# Reading a nanobody interface through its mutations

Our target is a DUF600 family protein from Alphaproteobacteria.

Here is its sequence: MSEADPHLTIARQLAQAAPAGWQKLWTEGEVGDGYSDLLFAYASPDKDRNYFVPSYEQNETIHAELAKLRDRMQQQGRAKWKHFVFTLQPDGKFNLHVDYDD

And here is our starting nanobody, numbered sequentially rather than by an antibody scheme: EVQLVESGGGLVQPGGSLTLSCAASGFTFSSYGMAWYRQAPGKKRELVAGIGIAGWRLYMDSVKGRFTISRDNAKNSVYLQMNSLRAEDTAVYYCATLSRNIKMPDNPAEADLWGQGTLVTVSS

Predicted structure:
């Protein structure tokens, strides 16, 4: 039995939540044990950083998928990351950048 | 009866800190997302921070890094820790419930239940 890829789930939720006309879309913040601190933004032709707010259910989904990614990376022998930036391009390319405390 | 009661507002100097509290009663608090909004004189009420039942927290860009939202389901309470306060943080702060079926609102009319508000004044 295969599981859905959390990266694809996060990307889908971001694309569904963002206002039309975005050129780059991201969520950034912090993930720890049992929590996440989230911010959502997009770039438009006129402004590099525009705040937006996903629905309650979209926040719930993104939170759960970030926690899965963090747990999976730990199970693969990587250190637990804390800070992250997940970026989505209009062509569907995504990237997860992570940082570690100390 | 169903209530949200805010407290902890007051007068504080720039750079100071305050902790706001919101006590809930009359409903199953642990089943609802919660949020803090604020309304400055002559301005629309705006979202400050939100917190979901699963543990996500969302912040307005201008307060991220300075404010922290938290909840304690055993005490039926939600909190807003405000640090590094600025004059532009002066507003009435409101606690609100969030429906799982409603987009997190920029518009206060979309929240299900509101408190009465607590005034925060940041002035030297």
């Amino acid at each position: 039995m295969s599981e859905a890829d959390p990266h694809l789930t996060i990307a889908r939720q971001l694309a569904q939540a963002a206002p039309a006309g975005w050129q780059k879309l991201w969520t950034e913040g912090e993930v720890g044990d049992g929590y996440s601190d989230l911010l959502f933004a997009y770039a438009s032709p006129d402004k590099d950083r525009n705040y937006f707010v996903p629905s309650y259910e979209q926040n719930e989904t993104i939170h759960a998928e970030l926690a899965k990614l963090r747990d999976r990376m730990q199970q693969q022998g990587r250190a637990k990351w804390k800070h992250f930036v997940f970026t989505l391009q209009p062509d569907g390319k995504f990237n997860l950048h992570v940082d570690y405390d100390d | 009866e169903v209530q949200l009661v805010e407290s902890g507002g007051g007068l504080v100097q720039p750079g100071g800190s305050l902790t706001l509290s919101c006590a809930a009663s009359g409903f199953t608090f642990s089943s609802y997302g919660m949020a803090w909004y604020r309304q400055a004189p002559g301005k629309k009420r705006e979202l400050v921070a939100g917190i979901g039942i699963a543990g996500w927290r969302l912040y307005m860009d201008s307060v991220k890094g300075r404010f922290t939202i938290s909840r304690d389901n055993a005490k039926n309470s939600v909190y807003l820790q405000m640090n590094s306060l600025r004059a532009e943080d002066t507003a009435v702060y409101y606690c609100a419930t969030l429906s799982r079926n409603i987009k997190m609102p920029d518009n206060p009319a979309e929240a299900d239940l509101w408190g009465q508000g607590t005034l925060v004044t940041v002035s030297s």

Nothing here has been measured at the bench; every structure and every effect on binding is a model's prediction.

## Design 1: Trp56→Gln

According to the structural model, Trp56→Gln sharply decreases binding. In the binder's CDR2, this tryptophan lies against the target's Tyr56, Asn59, Glu60 and His63, and hydrogen-bonds to that glutamate. With glutamine, the model cannot place the binder reliably. Glutamine can still donate a hydrogen bond, so what we probably miss is the broad ring. We keep the starting design.

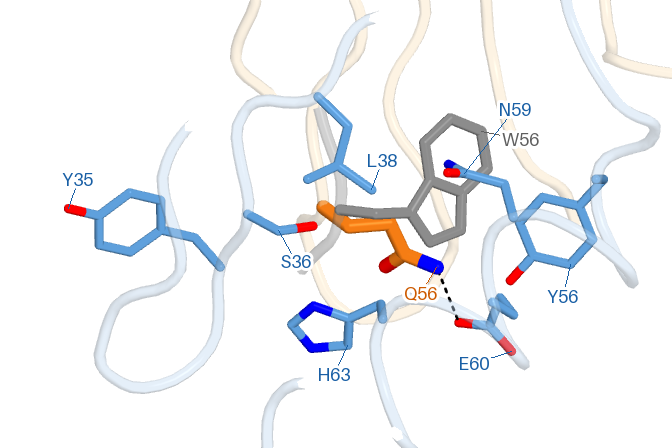
Here is Trp56→Gln beside target Tyr56, Asn59, Glu60 and His63, with the old side chain gray, the new one orange and the target's residues blue. Throughout, dashed lines are the polar contacts of just the one model drawn; the text follows the consensus of the predictions, so the two can differ.

## Design 2: Gly52→Pro and Leu98→Gly

Gly52→Pro with Leu98→Gly leaves us a much weaker predicted binder. Both positions face the target's Tyr56: Gly52 in CDR2 grazes it, and Leu98 in CDR3 rests on it. The variant has no dependable pose. Proline may strain the backbone while glycine removes a nonpolar surface, but we cannot separate those effects.

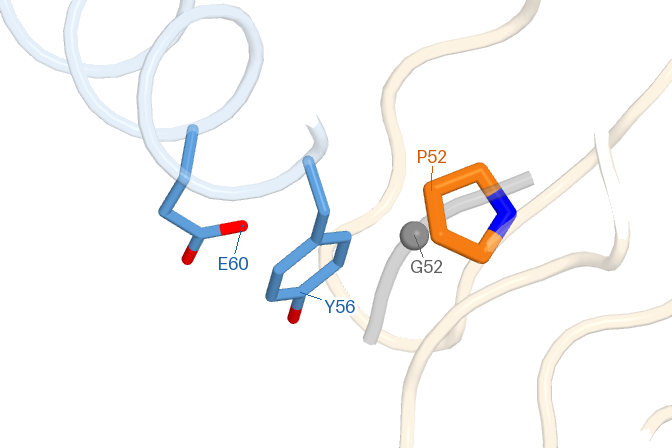
Gly52→Pro is shown with target Tyr56 and Glu60.

## Design 3: Gly55→Tyr

The computed effect of Gly55→Tyr on binding is unfavorable. This CDR2 glycine hydrogen-bonds, backbone to backbone, with Ser36 in a target strand. With tyrosine, the binder's placement becomes uncertain, perhaps because such a close approach leaves little room for a ring.

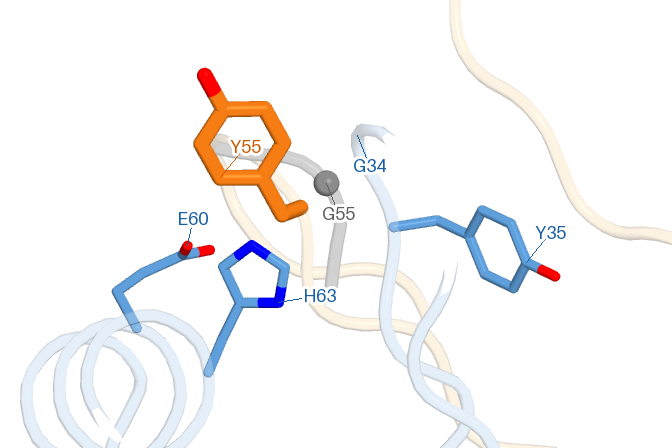
Gly55→Tyr appears beside target Gly34, Tyr35, Glu60 and His63.

## Design 4: Pro105→Leu

In the model, Pro105→Leu increases binding. The proline, in CDR3, has no lasting contact with the target, whereas leucine settles against the target's Ser55 and Tyr56. Its longer nonpolar side chain plausibly helps seat the loop.

Notice that things change elsewhere too. The binder's Ile102 gains a backbone hydrogen bond with target Tyr56. Framework Asp61 gives up its contact with target Leu39 and its salt bridge to target Arg49, and hydrogen-bonds to target Tyr51 instead. We carry this forward as the best design so far.

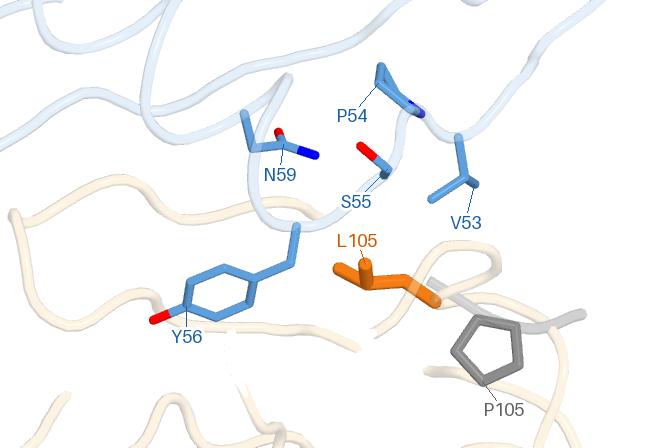
Pro105→Leu is shown with target Val53, Pro54, Ser55, Tyr56 and Asn59.

## Design 5: Gly52→Met

Gly52→Met makes the nanobody a far weaker binder in the prediction. The glycine only brushes the target's Tyr56 and Glu60, so you might imagine a gap to fill. Yet methionine yields no convincing complex, which suggests that the position needs to stay small.

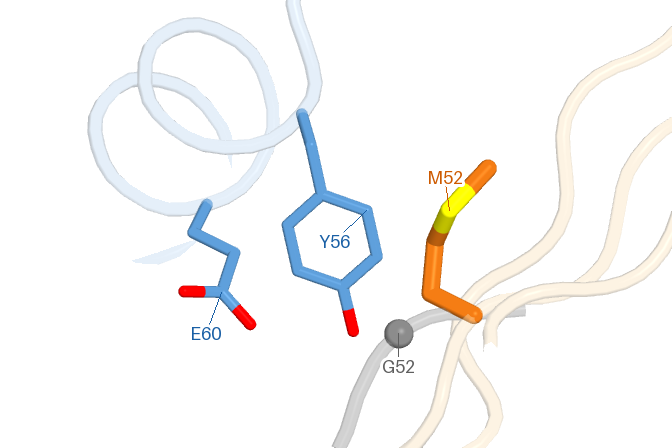
Gly52→Met appears with target Tyr56 and Glu60.

## Design 6: Arg57→Lys

For Arg57→Lys, the predicted effect is unfavorable. This CDR2 arginine lies against the target's Tyr35 and Asp37, forms a salt bridge with that aspartate, and pairs its backbone with target Ser36 and Leu38. Lysine keeps the backbone bonds and still touches the aspartate, but loses the salt bridge and the tyrosine contact. Positive charge alone seems insufficient without arginine's reach and flat guanidinium group.

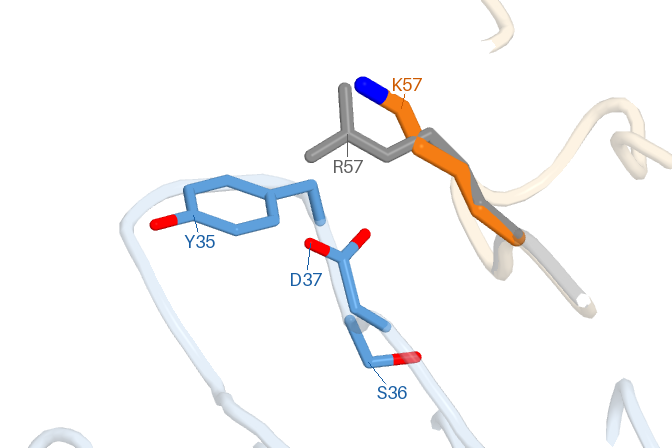
Arg57→Lys is drawn beside target Tyr35, Ser36 and Asp37.

## Design 7: Tyr32→Phe, Trp56→Ser and Arg57→His

Together, Tyr32→Phe, Trp56→Ser and Arg57→His greatly reduce modelled binding, and no trustworthy pose remains. Tyr32, in CDR1, only skims the target's Tyr56. I would sooner suspect the loss of the tryptophan's packing and the arginine's salt bridge, since changing either residue alone is already costly.

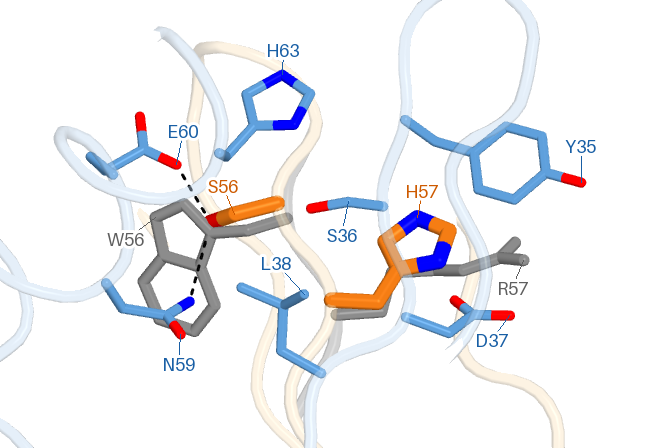
Trp56→Ser and Arg57→His are shown with target Tyr35, Asp37, Glu60 and His63.

## Design 8: Trp56→Asn and Tyr59→His

Trp56→Asn with Tyr59→His gives us a much poorer predicted binder. Asparagine is probably too small to cover the target helix as tryptophan does. Tyr59, also in CDR2, rests on the target's Asp37, but with the variant's position unresolved, we cannot tell what histidine does there.

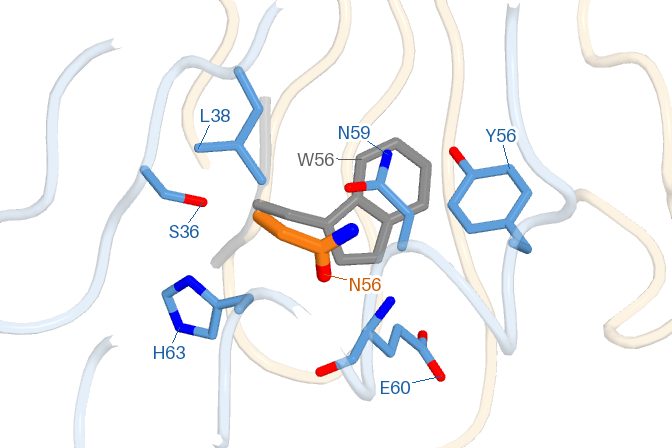
Trp56→Asn appears among target Tyr56, Asn59, Glu60 and His63.

## Design 9: Gly33→Ile and Gly55→Gln

The expected effect of Gly33→Ile plus Gly55→Gln is strongly unfavorable. Gly33 in CDR1 just reaches the target's Tyr56, while the binder's Gly55 pairs with target Ser36. Once both carry side chains, the model finds no secure fit. Crowding at either site could explain that.

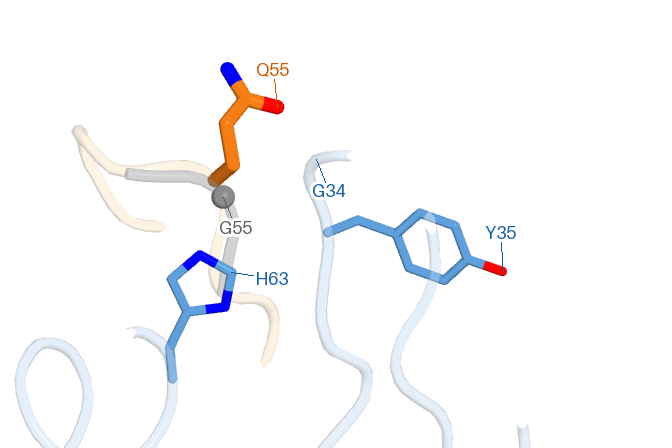
Gly55→Gln is shown with target Gly34, Tyr35 and His63.

## Design 10: Gly33→Leu, Trp56→Phe and Leu98→Ile

According to the model, Gly33→Leu, Trp56→Phe and Leu98→Ile together decrease binding severely. All three original residues border the target's Tyr56, and the variant has no reliable placement. Phenylalanine stays aromatic, though it cannot offer tryptophan's hydrogen bond to target Glu60. Added bulk in CDR1 or altered branching in CDR3 might matter just as much.

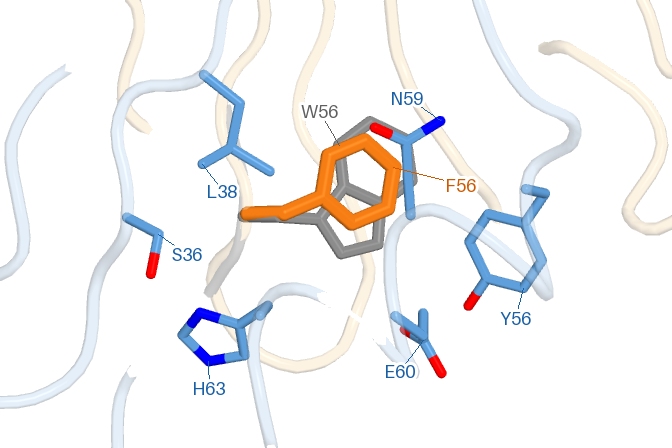
Trp56→Phe is drawn with target Tyr56, Asn59, Glu60 and His63.

## Design 11: Arg57→Met

Arg57→Met leaves a binder predicted to be far weaker. Methionine preserves the backbone bonds to the target's Ser36 and Leu38, and even the packing against its Tyr35. What disappears is the contact with target Asp37, salt bridge included. Recall that lysine, which stays positive and still touches the aspartate, costs less. That points to engaging the aspartate as this side chain's main job.

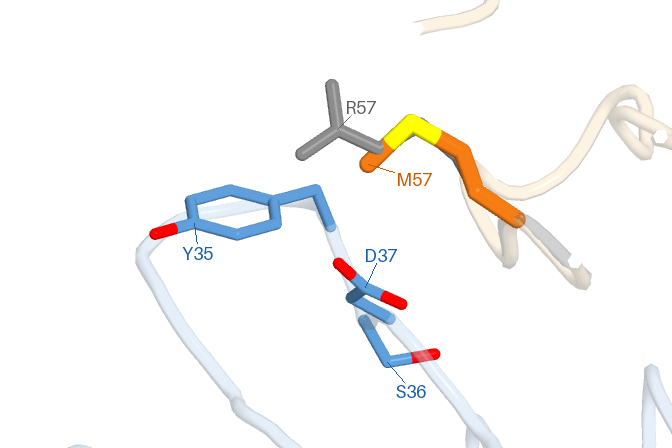
Arg57→Met appears beside target Tyr35, Ser36 and Asp37.

## Design 12: Gly33→Leu, Gly52→Leu and Ala54→Asn

For Gly33→Leu, Gly52→Leu and Ala54→Asn, the computed effect is very unfavorable. Both glycines lightly touch the target's Tyr56, and the backbone of Ala54, in CDR2, hydrogen-bonds to target His63. All three residues grow, and the model no longer settles on a pose. They may simply hold the binder away from the helix.

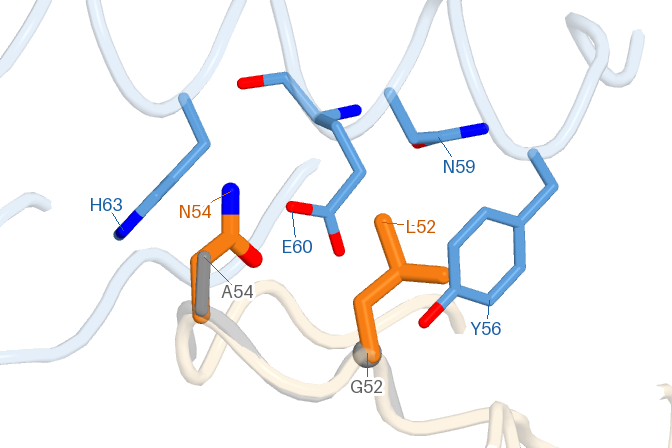
Ala54→Asn and Gly52→Leu are laid onto the earlier design's pose, beside target Tyr56, Asn59, Glu60 and His63.

## Design 13: Ala54→Tyr, Arg57→His and Asp106→Leu

Modelled binding falls steeply with Ala54→Tyr, Arg57→His and Asp106→Leu. Beforehand, the alanine's backbone bonds to target His63, the arginine pairs with target Asp37, and CDR3's Asp106 leans on target Val53. Afterward, we have no credible complex to inspect. Histidine, short and mostly uncharged, is an unlikely substitute in a salt bridge, although the other mutations may contribute.

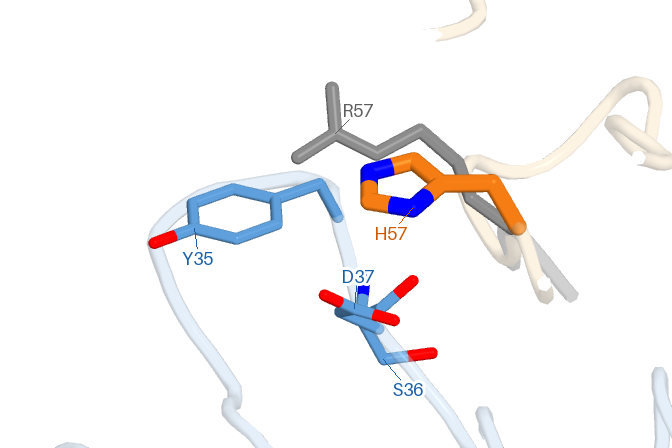
Arg57→His is shown with target Tyr35, Ser36 and Asp37.

## Design 14: Ile102→His and Met104→Asn

Ile102→His with Met104→Asn gives us a stronger predicted binder. In CDR3, histidine keeps isoleucine's backbone hydrogen bond to the target's Tyr56, and position 104 has no persistent contact just before or after the change. Farther away, the binder's Asp61 regains its salt bridge with target Arg49, while its Leu58 loses contact with target Val53. The local contacts don't explain the gain. Both mutations go into the best design so far.

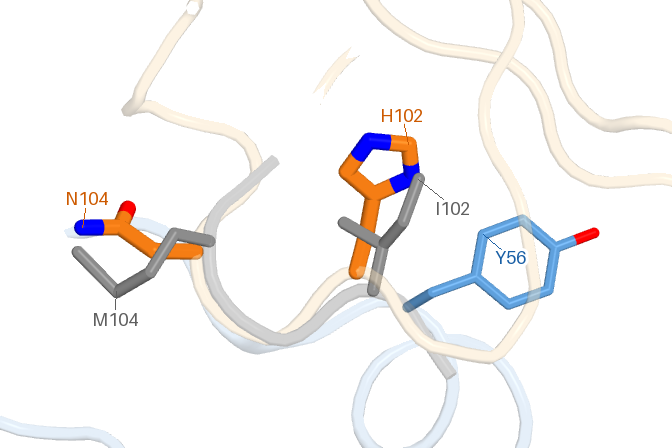
Ile102→His and Met104→Asn appear with target Tyr56.

## Design 15: Lys103→Val and Leu105→Ile

The predicted effect of Lys103→Val with Leu105→Ile is unfavorable. In CDR3, the lysine grazes the target's Ser55, and valine grazes both that serine and target Pro54. Isoleucine meets target Val53, Ser55 and Tyr56, just as leucine does.

The clearer changes lie elsewhere. Binder Leu58 recovers its contact with target Val53, but binder Tyr59 loses its backbone bond to target Leu38, and binder Asp61 its salt bridge to target Arg49. Perhaps these beta-branched residues shift how the whole nanobody sits.

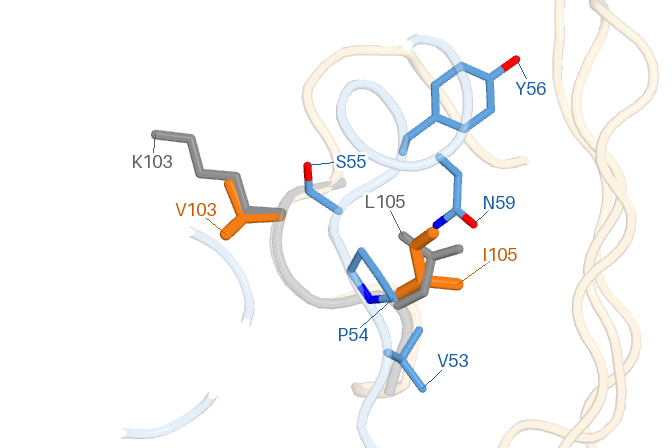
Leu105→Ile and Lys103→Val are drawn with target Val53, Pro54, Ser55 and Tyr56.

## Design 16: Trp56→Gln

Made now in the best design so far, Trp56→Gln greatly decreases predicted binding. The tryptophan still spans the target's Tyr56, Asn59, Glu60 and His63, and glutamine again leaves the pose in doubt. The changes in CDR3 apparently cannot compensate for losing the ring.

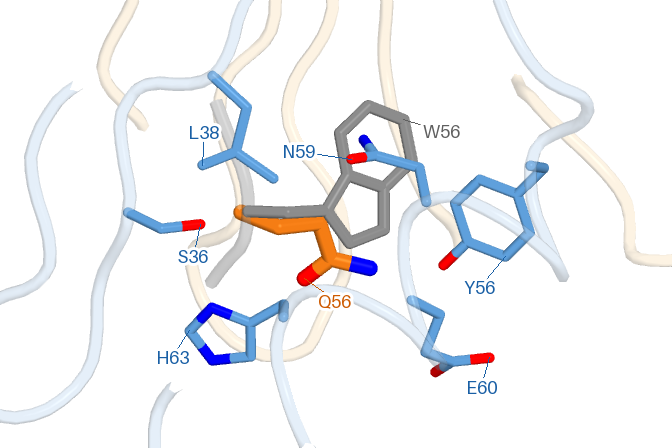
Trp56→Gln is shown among target Tyr56, Asn59, Glu60 and His63.

## Design 17: His102→Ile, Leu105→Phe and Asp106→Gly

His102→Ile, Leu105→Phe and Asp106→Gly leave the nanobody a stronger binder in the model. The restored isoleucine keeps the backbone bond to the target's Tyr56 and now also presses against that residue. Phenylalanine covers target Val53 and Ser55 but gives up leucine's contact with the tyrosine. Glycine only brushes the valine on which the aspartate rests, and binder Arg100 stops packing against target Glu57.

The two nonpolar side chains may share this surface more effectively, with glycine letting CDR3 adjust, but we cannot credit any one mutation. We keep all three.

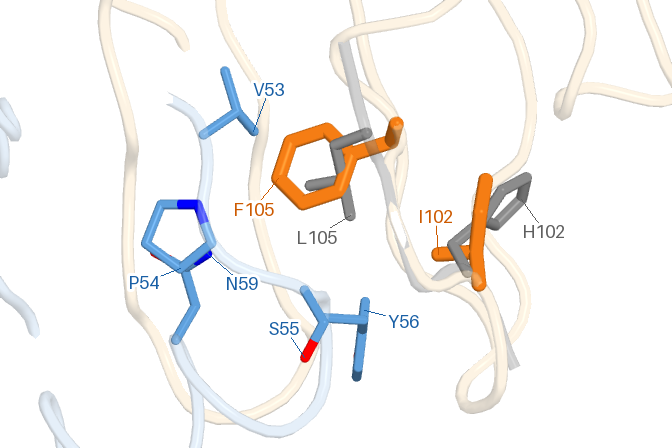
Leu105→Phe and His102→Ile appear beside target Val53, Pro54, Ser55 and Tyr56.

## Design 18: Gly52→Glu and Ile53→Val

The computed effect of Gly52→Glu with Ile53→Val is heavily unfavorable. The glycine sits close to the target's Tyr56 and Glu60, and its CDR2 neighbor Ile53 bonds to that tyrosine through its backbone. The variant cannot be placed with confidence. Valine could in principle make the same bond, so the likelier problem is glutamate's bulk, possibly worsened by its negative charge near the target's glutamate.

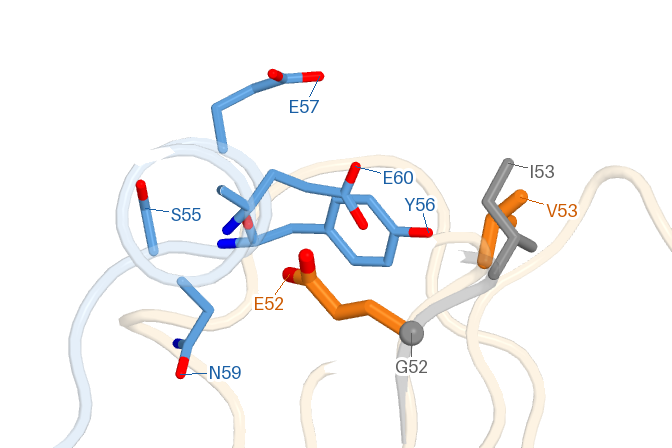
Gly52→Glu and Ile53→Val are overlaid on the earlier design's pose, with target Tyr56, Glu57, Asn59 and Glu60.

## Design 19: Trp56→Thr and Arg57→Leu

According to the model, Trp56→Thr with Arg57→Leu sharply reduces binding, and no clear pose emerges. Threonine lacks the ring that covers the target helix, and leucine cannot form a salt bridge with target Asp37. Both losses probably count, given the single mutations we have seen.

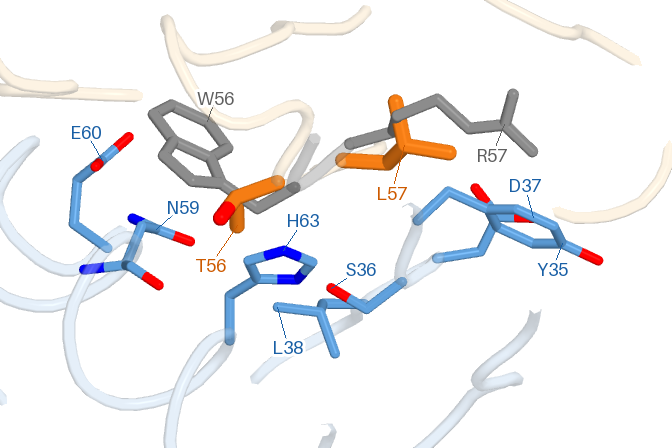
Trp56→Thr and Arg57→Leu are placed on the earlier design's pose, beside target Tyr35, Asp37, Glu60 and His63.

## The best design overall

Design 17 comes out on top, with a confidently modelled interface and far better predicted binding than the start. Its net changes are Met104→Asn, Pro105→Phe and Asp106→Gly, all in CDR3.

Here is its sequence: EVQLVESGGGLVQPGGSLTLSCAASGFTFSSYGMAWYRQAPGKKRELVAGIGIAGWRLYMDSVKGRFTISRDNAKNSVYLQMNSLRAEDTAVYYCATLSRNIKNFGNPAEADLWGQGTLVTVSS

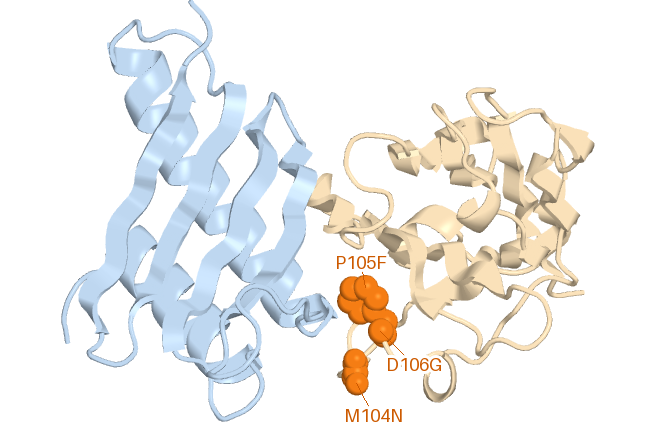
The whole final complex shows the target in pale blue and the binder in pale orange, with side chains that differ from the start as orange spheres.

## What this target wants from a binder

So what do the predictions favor? First, they favor a CDR2 with Trp56 spread across the target helix and hydrogen-bonded to its Glu60, and Arg57 in a salt bridge with target Asp37. Alongside, the backbones of binder Gly55, Arg57 and Tyr59 pair with the target strand at Ser36 and Leu38.

Second, they favor glycine at binder positions 52 and 55. Keeping the binder's Gly33, Ala54 and Leu98 also looks prudent, though we only see those changed in combination.

Third, they favor a sizable nonpolar residue, leucine or phenylalanine, at binder position 105, against target Val53 and Ser55. Nearby, the binder's Leu98, Arg100 and Ile102 gather around target Tyr56. In the best design, salt bridges also join binder Arg100 to target Glu57 and binder Asp61 to target Arg49.

What they warn against is shrinking the tryptophan, replacing the arginine even with lysine, and treating the CDR2 glycines as empty space. The room for predicted improvement in this series lies in CDR3, with CDR2 left intact.